The target was a type II toxin-antitoxin system toxin of the MqsR family, from Azospirillum.

Target sequence: MFLIEGCPSSWHVGDMSTKRKPTYALASFQAVVAHEIKSQGDNGVITGSAIKGARSIGLGIAQMGNVIASLTARHFNHSVTTIGNSKEWQDVYYFPYEDNLTIYIKFRADAVCEFRLLSFKEKDEGS

Starting minibinder, 77 residues: NVVEQIKEAILSLVDRGSASSEEMMELARLLAEAAKESGSPEFVDFLKEMGRAIKRNDMAGALRAGRKILRFIRRNQ

Predicted starting complex, target first:
Amino acid sequence: MFLIEGCPSSWHVGDMSTKRKPTYALASFQAVVAHEIKSQGDNGVITGSAIKGARSIGLGIAQMGNVIASLTARHFNHSVTTIGNSKEWQDVYYFPYEDNLTIYIKFRADAVCEFRLLSFKEKDEGS
Amino acid sequence: NVVEQIKEAILSLVDRGSASSEEMMELARLLAEAAKESGSPEFVDFLKEMGRAIKRNDMAGALRAGRKILRFIRRNQ
Repeated sequence: MFLIEGCPSSWHVGDMSTKRKPTYALASFQAVVAHEIKSQGDNGVITGSAIKGARSIGLGIAQMGNVIASLTARHFNHSVTTIGNSKEWQDVYYFPYEDNLTIYIKFRADAVCEFRLLSFKEKDEGS
Repeated sequence: NVVEQIKEAILSLVDRGSASSEEMMELARLLAEAAKESGSPEFVDFLKEMGRAIKRNDMAGALRAGRKILRFIRRNQ
């Protein structure tokens, strides 16, 4: 373990946990996203990172919305805490899409916009 | 390079949801060129699938083939 005061440069032991139970009600998240898309709102629900990830796999905002609306409990994979914030859980879903593409979807609660979609991208296949 | 131009065109199409007839014809030209140069039968199949969709004015089909092309590019870099 290395202390903050100092060296080399400044690094910290990350405080990250995982669990196999959802933190957030999926239906509540789905409703917030659907409303944001329908109203063409810019309340921060859909992050630029999520848009970029969707774009990289050839999906626009409407297709992203359709995928999120199609999530069910069976797509839940795990929750993880934000690096450096053990009180903030992120829920991760995997969604099988066309042509054996699996989509990685991650979101958390947000004090201002109720939910924030952090990631929408191709899942790394591993092996 | 032709493959990078195809990638950019597909991403532009995703961003905009549409393209002019001129833009689509140029994309079809690039697809045909890449198909001639590619040593991958799988990639050639995807390029030709997109070209056919463009020729029949099937935007949904073109985007579907485009997603296969984007995935192939990602997995072969």

The site on the target comprised a helix end and the adjoining loop (R55 to G60), a strand-and-loop segment (Y97 to L101) containing the acidic E98 and D99, and the strand residue E122. The binder faced it with helices 1 and 4. All structures and changes in binding described here were computed, and none was measured.

## Round 1: R64K, R67Q, R71F

Three arginines in binder helix 4 were mutated. R64 had rested against target E98, while R67 had formed a salt bridge with E98 and lain across target G58, L59 and Y97. Binder R71 had hydrogen-bonded to the target backbone at D99 and N100, touched L101 and paired with E122.

Predicted binding was far weaker, and the starting design remained the baseline. The variant could not be placed reliably on the target. Neither glutamine nor phenylalanine can form a salt bridge, which probably contributed, although the three mutations were not separated.

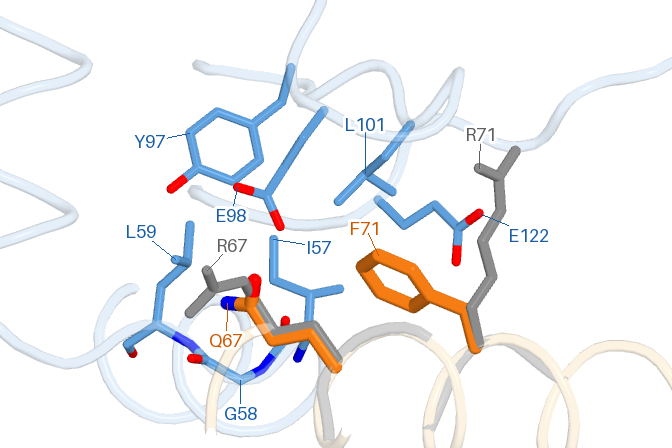
R71F and R67Q overlaid on the baseline pose, with old side chains in gray, new ones in orange and target residues, including Y97, E98 and E122, in blue. Only one of the repeated predictions is pictured each time, with dashes for its possible hydrogen bonds; some don't hold up in repeat predictions, and the text doesn't count them.

## Round 2: M25E, M59F

Binder M25 in helix 2 and M59 in helix 4 had made no persistent contact with the target. Replacing them was predicted to be neutral, and the pair was not kept. The new glutamate and phenylalanine also stayed out of the interface, consistent with the lack of effect.

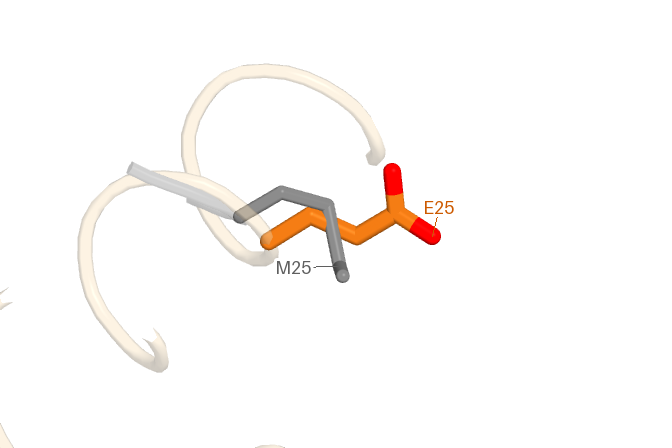
M25E, with no target residue near enough to be drawn.

## Round 3: R64E, K68E, R75T

In binder helix 4, R64 had touched target E98, K68 had touched target D99, and R75 had formed salt bridges with target E122 and E125. The mutations produced a large predicted loss, and no dependable bound arrangement emerged. Two positive charges had been reversed and a third removed beside acidic target residues, making repulsion a likely cause.

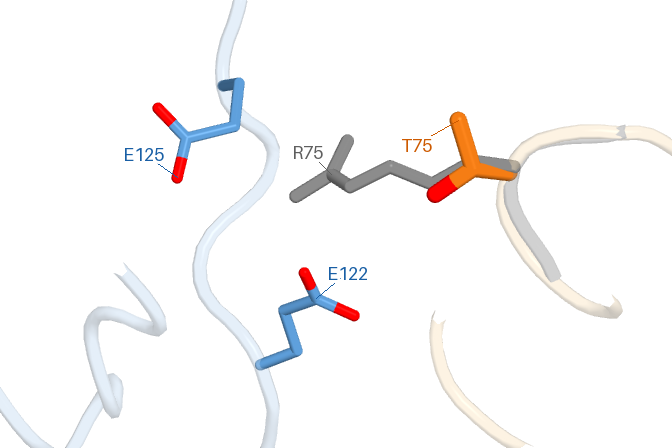
R75T overlaid on the baseline pose, near target E122 and E125.

## Round 4: N1S, S20T, L63M

These mutations altered two binder loop residues, N1 and S20, and L63 in helix 4, none of which had engaged the target consistently. The variant came out ahead in the prediction and became the baseline. The new residues made no lasting target contacts either, so direct interactions did not explain the gain.

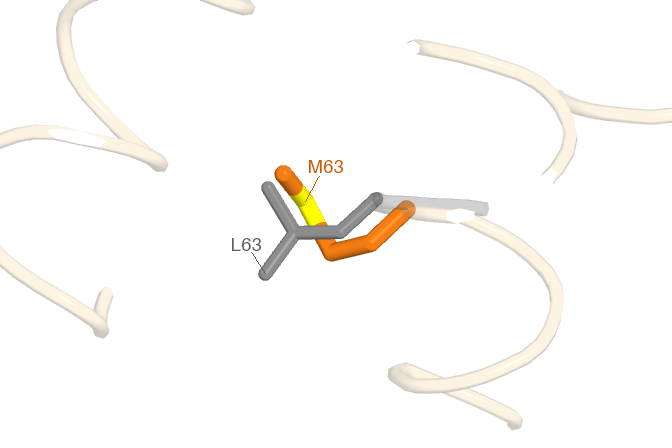
L63M, with no target residue within drawing distance.

## Round 5: R67E, R71Y

Binder R67, the partner of target E98, became glutamate. Binder R71, which had linked target E122 with the backbone of D99 and N100, became tyrosine. Together they were predicted to diminish binding sharply, and the binder's position became uncertain. The glutamate may have repelled target E98, while tyrosine lacks arginine's charge and multiple hydrogen-bond donors.

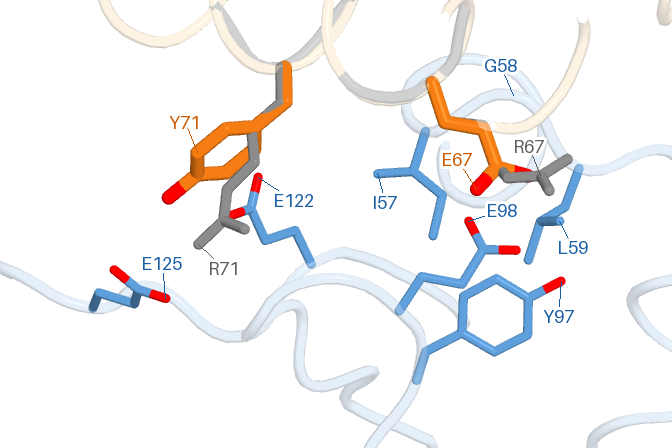
R67E and R71Y overlaid on the baseline pose, near target Y97, E98 and E122.

## Round 6: D15E, S18K

D15 in binder helix 1 had lain against target R55 and formed a salt bridge with it, whereas binder loop residue S18 had no regular partner. The pair was predicted to be strongly deleterious, leaving no trustworthy model of the complex. Glutamate preserves the charge, but its extra length may have misaligned the salt bridge. Alternatively, the added lysine may have been unfavorable near target R55.

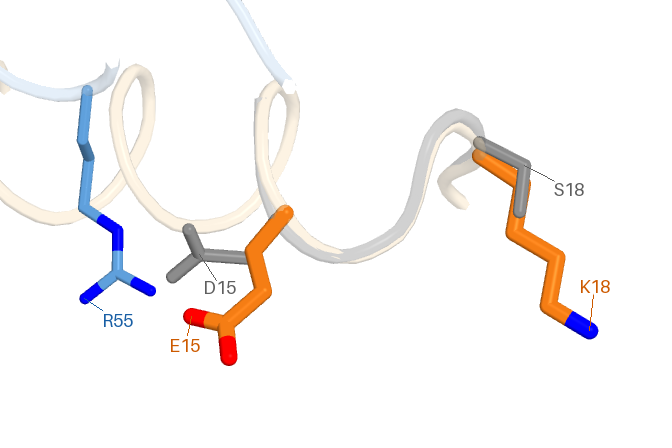
D15E and S18K with target R55.

## Round 7: R67M, K68M

In the baseline, binder R67 and K68 formed salt bridges with target E98 and D99, respectively. With methionine at both positions, the variant came out far behind in the prediction, and its contacts could not be assigned. Methionine is long and flexible but uncharged, which suggested that reach alone was insufficient opposite this acidic pair.

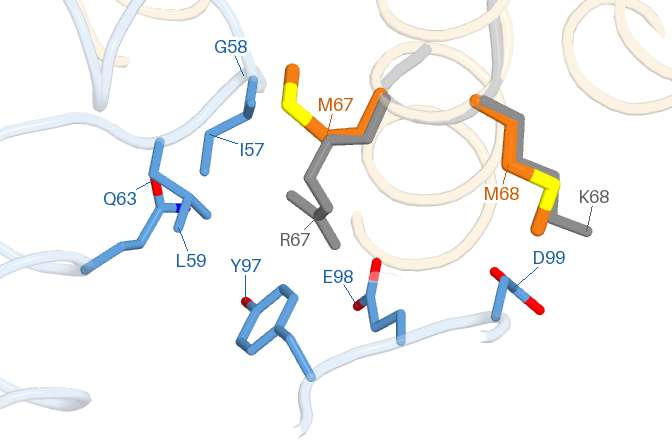
R67M and K68M overlaid on the baseline pose, near target Y97, E98 and D99.

## Round 8: V14I, D15E, K68R

Each mutation enlarged a binder side chain while preserving its character. V14 had nestled against target R55, G58 and L59, D15 had paired with target R55, and K68 with target D99. Predicted binding was much weaker, with no well-defined placement. The fit may have left little room for larger residues, although D15E, shared with round 6, could have accounted for the loss alone.

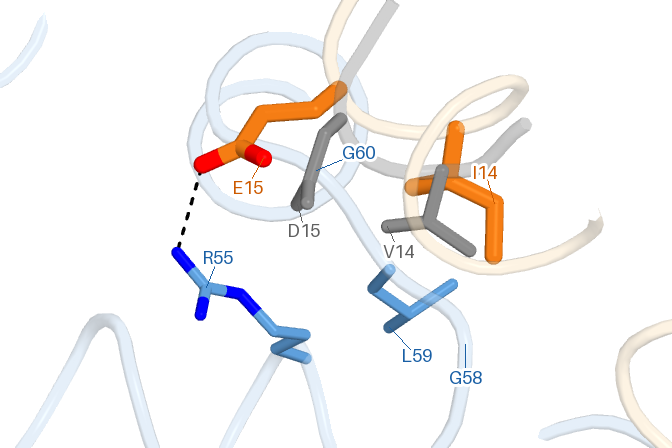
V14I and D15E with target R55, G58, L59 and G60.

## Round 9: L11N, R67K

L11 in binder helix 1 had leaned on target R55, and binder R67 had spanned target G58, L59, Y97 and E98. A large predicted loss followed, and the bound geometry was unresolved. Polar asparagine probably suited the aliphatic stem of target R55 less well than leucine. Lysine kept the charge but lacked arginine's flat guanidinium group, so either mutation could have mattered.

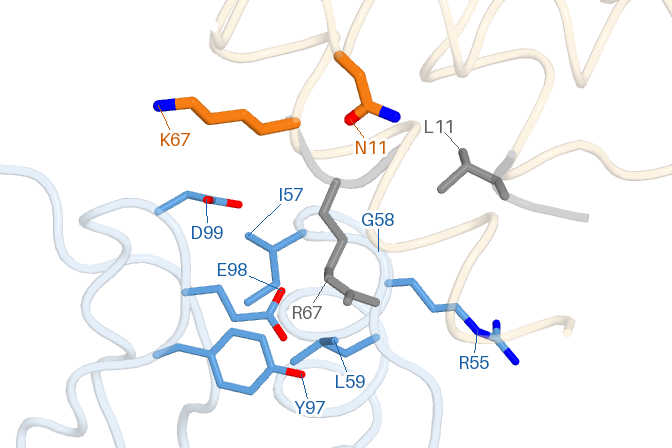
R67K and L11N with target R55, G58, L59, Y97 and E98.

## Round 10: V14L, D15E

Binder V14, which had contacted target R55, G58 and L59, became leucine, and binder D15, paired with R55, was again lengthened. The combination was predicted to diminish binding greatly and gave no reliable interface. All three variants containing D15E had now fared poorly. This pointed to a preference for the shorter aspartate, although D15E was never tested alone.

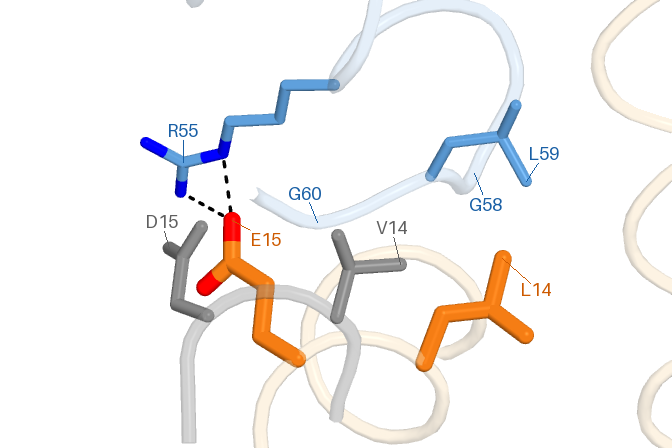
V14L and D15E beside target R55, G58, L59 and G60.

## Round 11: L11N, R71H, R74H

Binder L11 had touched target R55, and binder R71 and R74 had both formed salt bridges with target E122. The arginines had also hydrogen-bonded to the target backbone, R71 at D99 and N100 and R74 at S56.

The variant fell far behind in the prediction and could not be positioned with confidence. Histidine, shorter and mostly neutral, probably could not sustain this network, and L11N may have added to the loss.

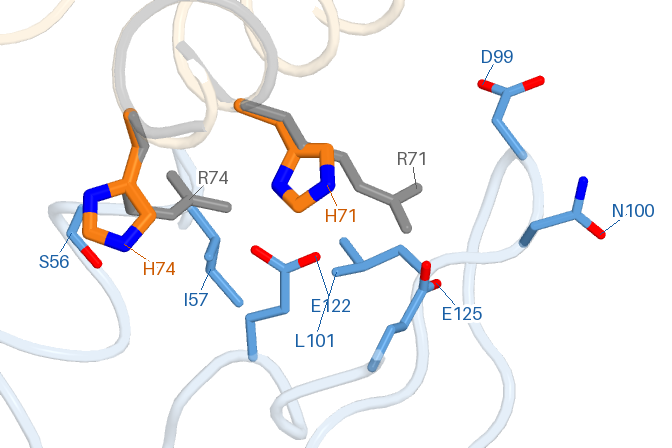
R71H and R74H overlaid on the baseline pose, near target S56, D99, N100 and E122.

## Round 12: R16K, M59F

Neither R16 in binder helix 1 nor M59 in helix 4 had a stable target contact. Mutating them was predicted to be beneficial, and both mutations entered the baseline. The replacements also lay outside the interface, leaving the gain unexplained by contacts. M59F had been part of a neutral pair in round 2, but with a different companion and baseline, so neither mutation could be credited alone.

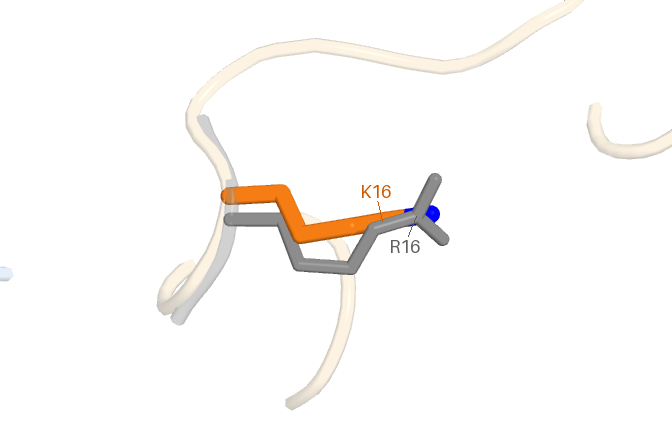
R16K, with no target residue close enough to appear.

## Round 13: S21P, L31A, R56A

Binder S21 and L31 in helix 2 and R56 in helix 3 had no sustained contact with the target. Predicted binding was stronger after their replacement, and all three mutations were carried forward. None of the new residues engaged the target. Proline can suit the start of a helix and alanine favors helices, so an indirect effect through the binder's fold was possible.

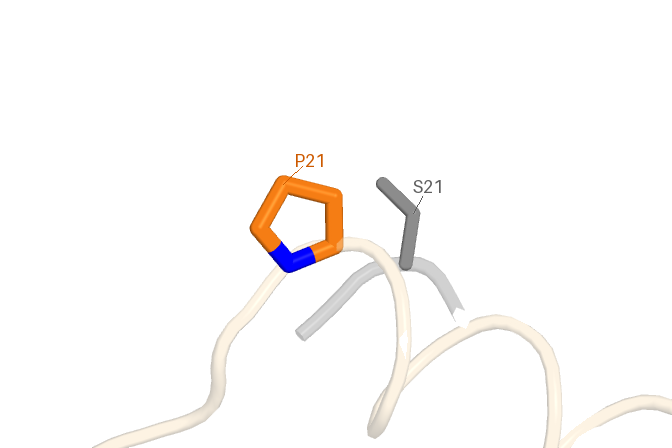
S21P, with no target residue near enough to be shown.

## Round 14: D15N, L70P, R75Y

Binder D15 had paired with target R55, and L70 in binder helix 4 had only grazed target R55 to G58. Binder R75 no longer held a consistent target contact in this baseline.

The set was predicted to be highly deleterious, and no credible bound orientation was found. Asparagine removed the charge needed for the salt bridge, and proline may have distorted the helix that carried most of the interface.

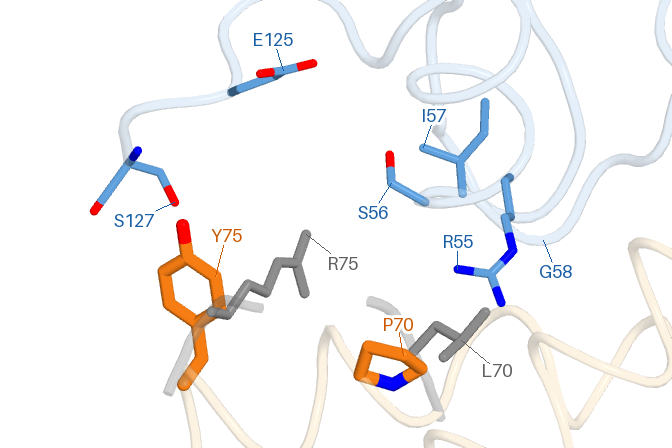
R75Y and L70P overlaid on the baseline pose, near target R55 to G58, E125 and S127.

## Round 15: R67K, R71E, R75K

Binder R67 had paired with target E98 and binder R71 with target E122, while R75 had no regular partner. The three mutations brought a large predicted loss, with a complex too uncertain to interpret. Placing a negative charge opposite target E122 was a plausible cause, though R67K had also featured in the loss of round 9.

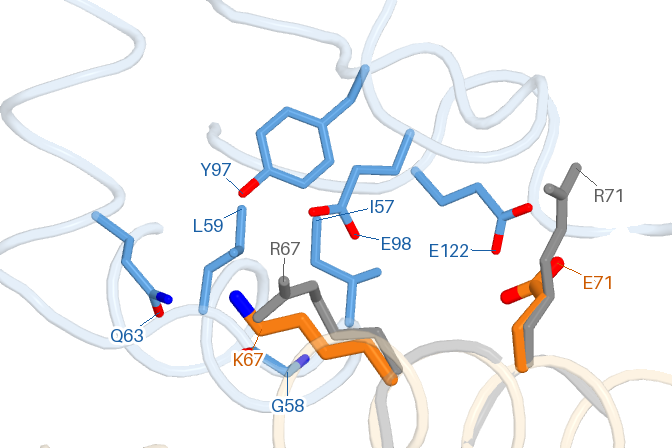
R67K and R71E overlaid on the baseline pose, near target Y97, E98 and E122.

## Round 16: V14I, R74I

Binder V14 had sat against target G58 and L59. Binder R74 had hydrogen-bonded to the target backbone at S56, touched I57 and paired with E122. With isoleucine at both positions, predicted binding was far weaker.

I14 retained valine's contacts, whereas I74 merely rested on target S56. The salt bridge from binder K68 to target D99 also disappeared, as did the hydrogen bond from binder R71 to the D99 backbone. The pattern suggested that R74 supported the wider polar network, although its mutation was not isolated.

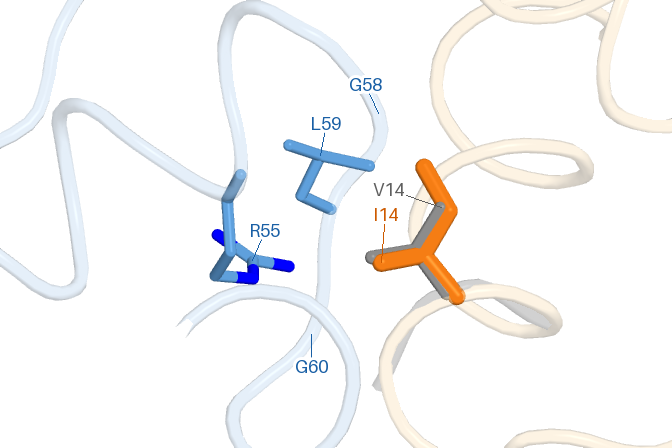
V14I with target R55, G58, L59 and G60.

## Round 17: K7R, V14L, M24F

Of these binder residues, only V14 had touched the target consistently, at G58 and L59. K7 lay in helix 1 and M24 in helix 2. The variant came out far behind in the prediction, without a dependable placement. As in round 10, leucine may have fitted the target loop poorly, but effects of the other mutations could not be excluded.

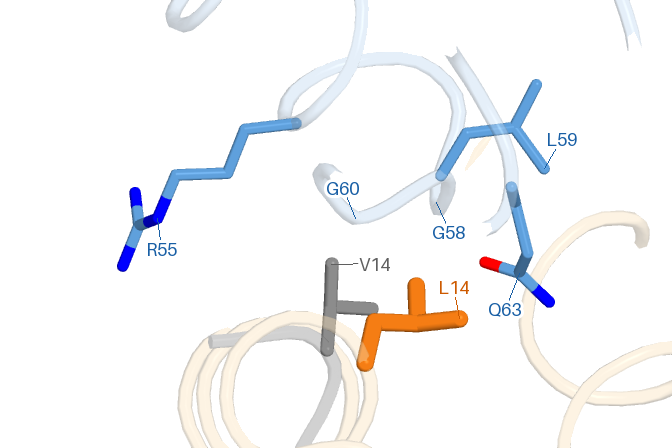
V14L overlaid on the baseline pose, near target R55, G58, L59, G60 and Q63.

## Final design and target preferences

The best design was the baseline established in round 13, carrying N1S, R16K, S20T, S21P, L31A, R56A, M59F and L63M. Its predicted binding was far stronger than that of the starting design and its interface was modelled with confidence, yet none of the retained mutations contacted the target consistently.

Final sequence: SVVEQIKEAILSLVDKGSATPEEMMELARLAAEAAKESGSPEFVDFLKEMGRAIKANDFAGAMRAGRKILRFIRRNQ

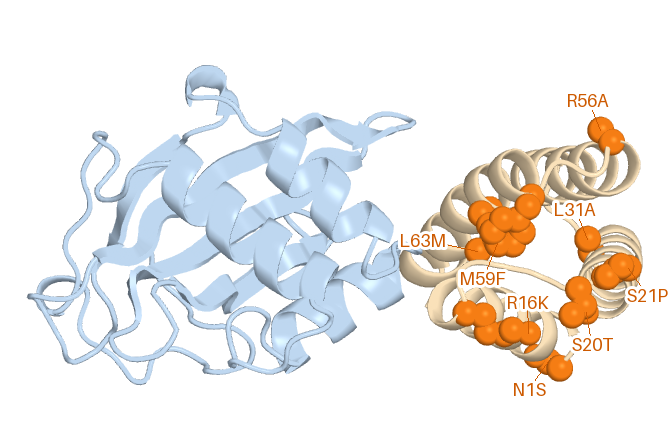
The final complex, with the target in pale blue, the binder in pale orange and side chains that differ from the start as orange spheres.

The predictions favored a positively charged face on binder helix 4, with R64 and R67 against target E98, K68 against target D99, and R71 and R74 against target E122. Arginine appeared especially suitable at binder positions 67, 71 and 74, where it combined salt bridges with packing or backbone hydrogen bonds. On helix 1, they favored leucine at 11 and aspartate at 15 against target R55, and a compact valine at 14 against target G58 and L59.

They disfavored variants that neutralized or reversed these charges, enlarged residues 14 or 15, made residue 11 polar, or put proline within helix 4. Because mutations were always combined, these preferences remained inferences at the level of single positions. Overall, the predictions favored preserving the contact residues and seeking gains elsewhere in the binder.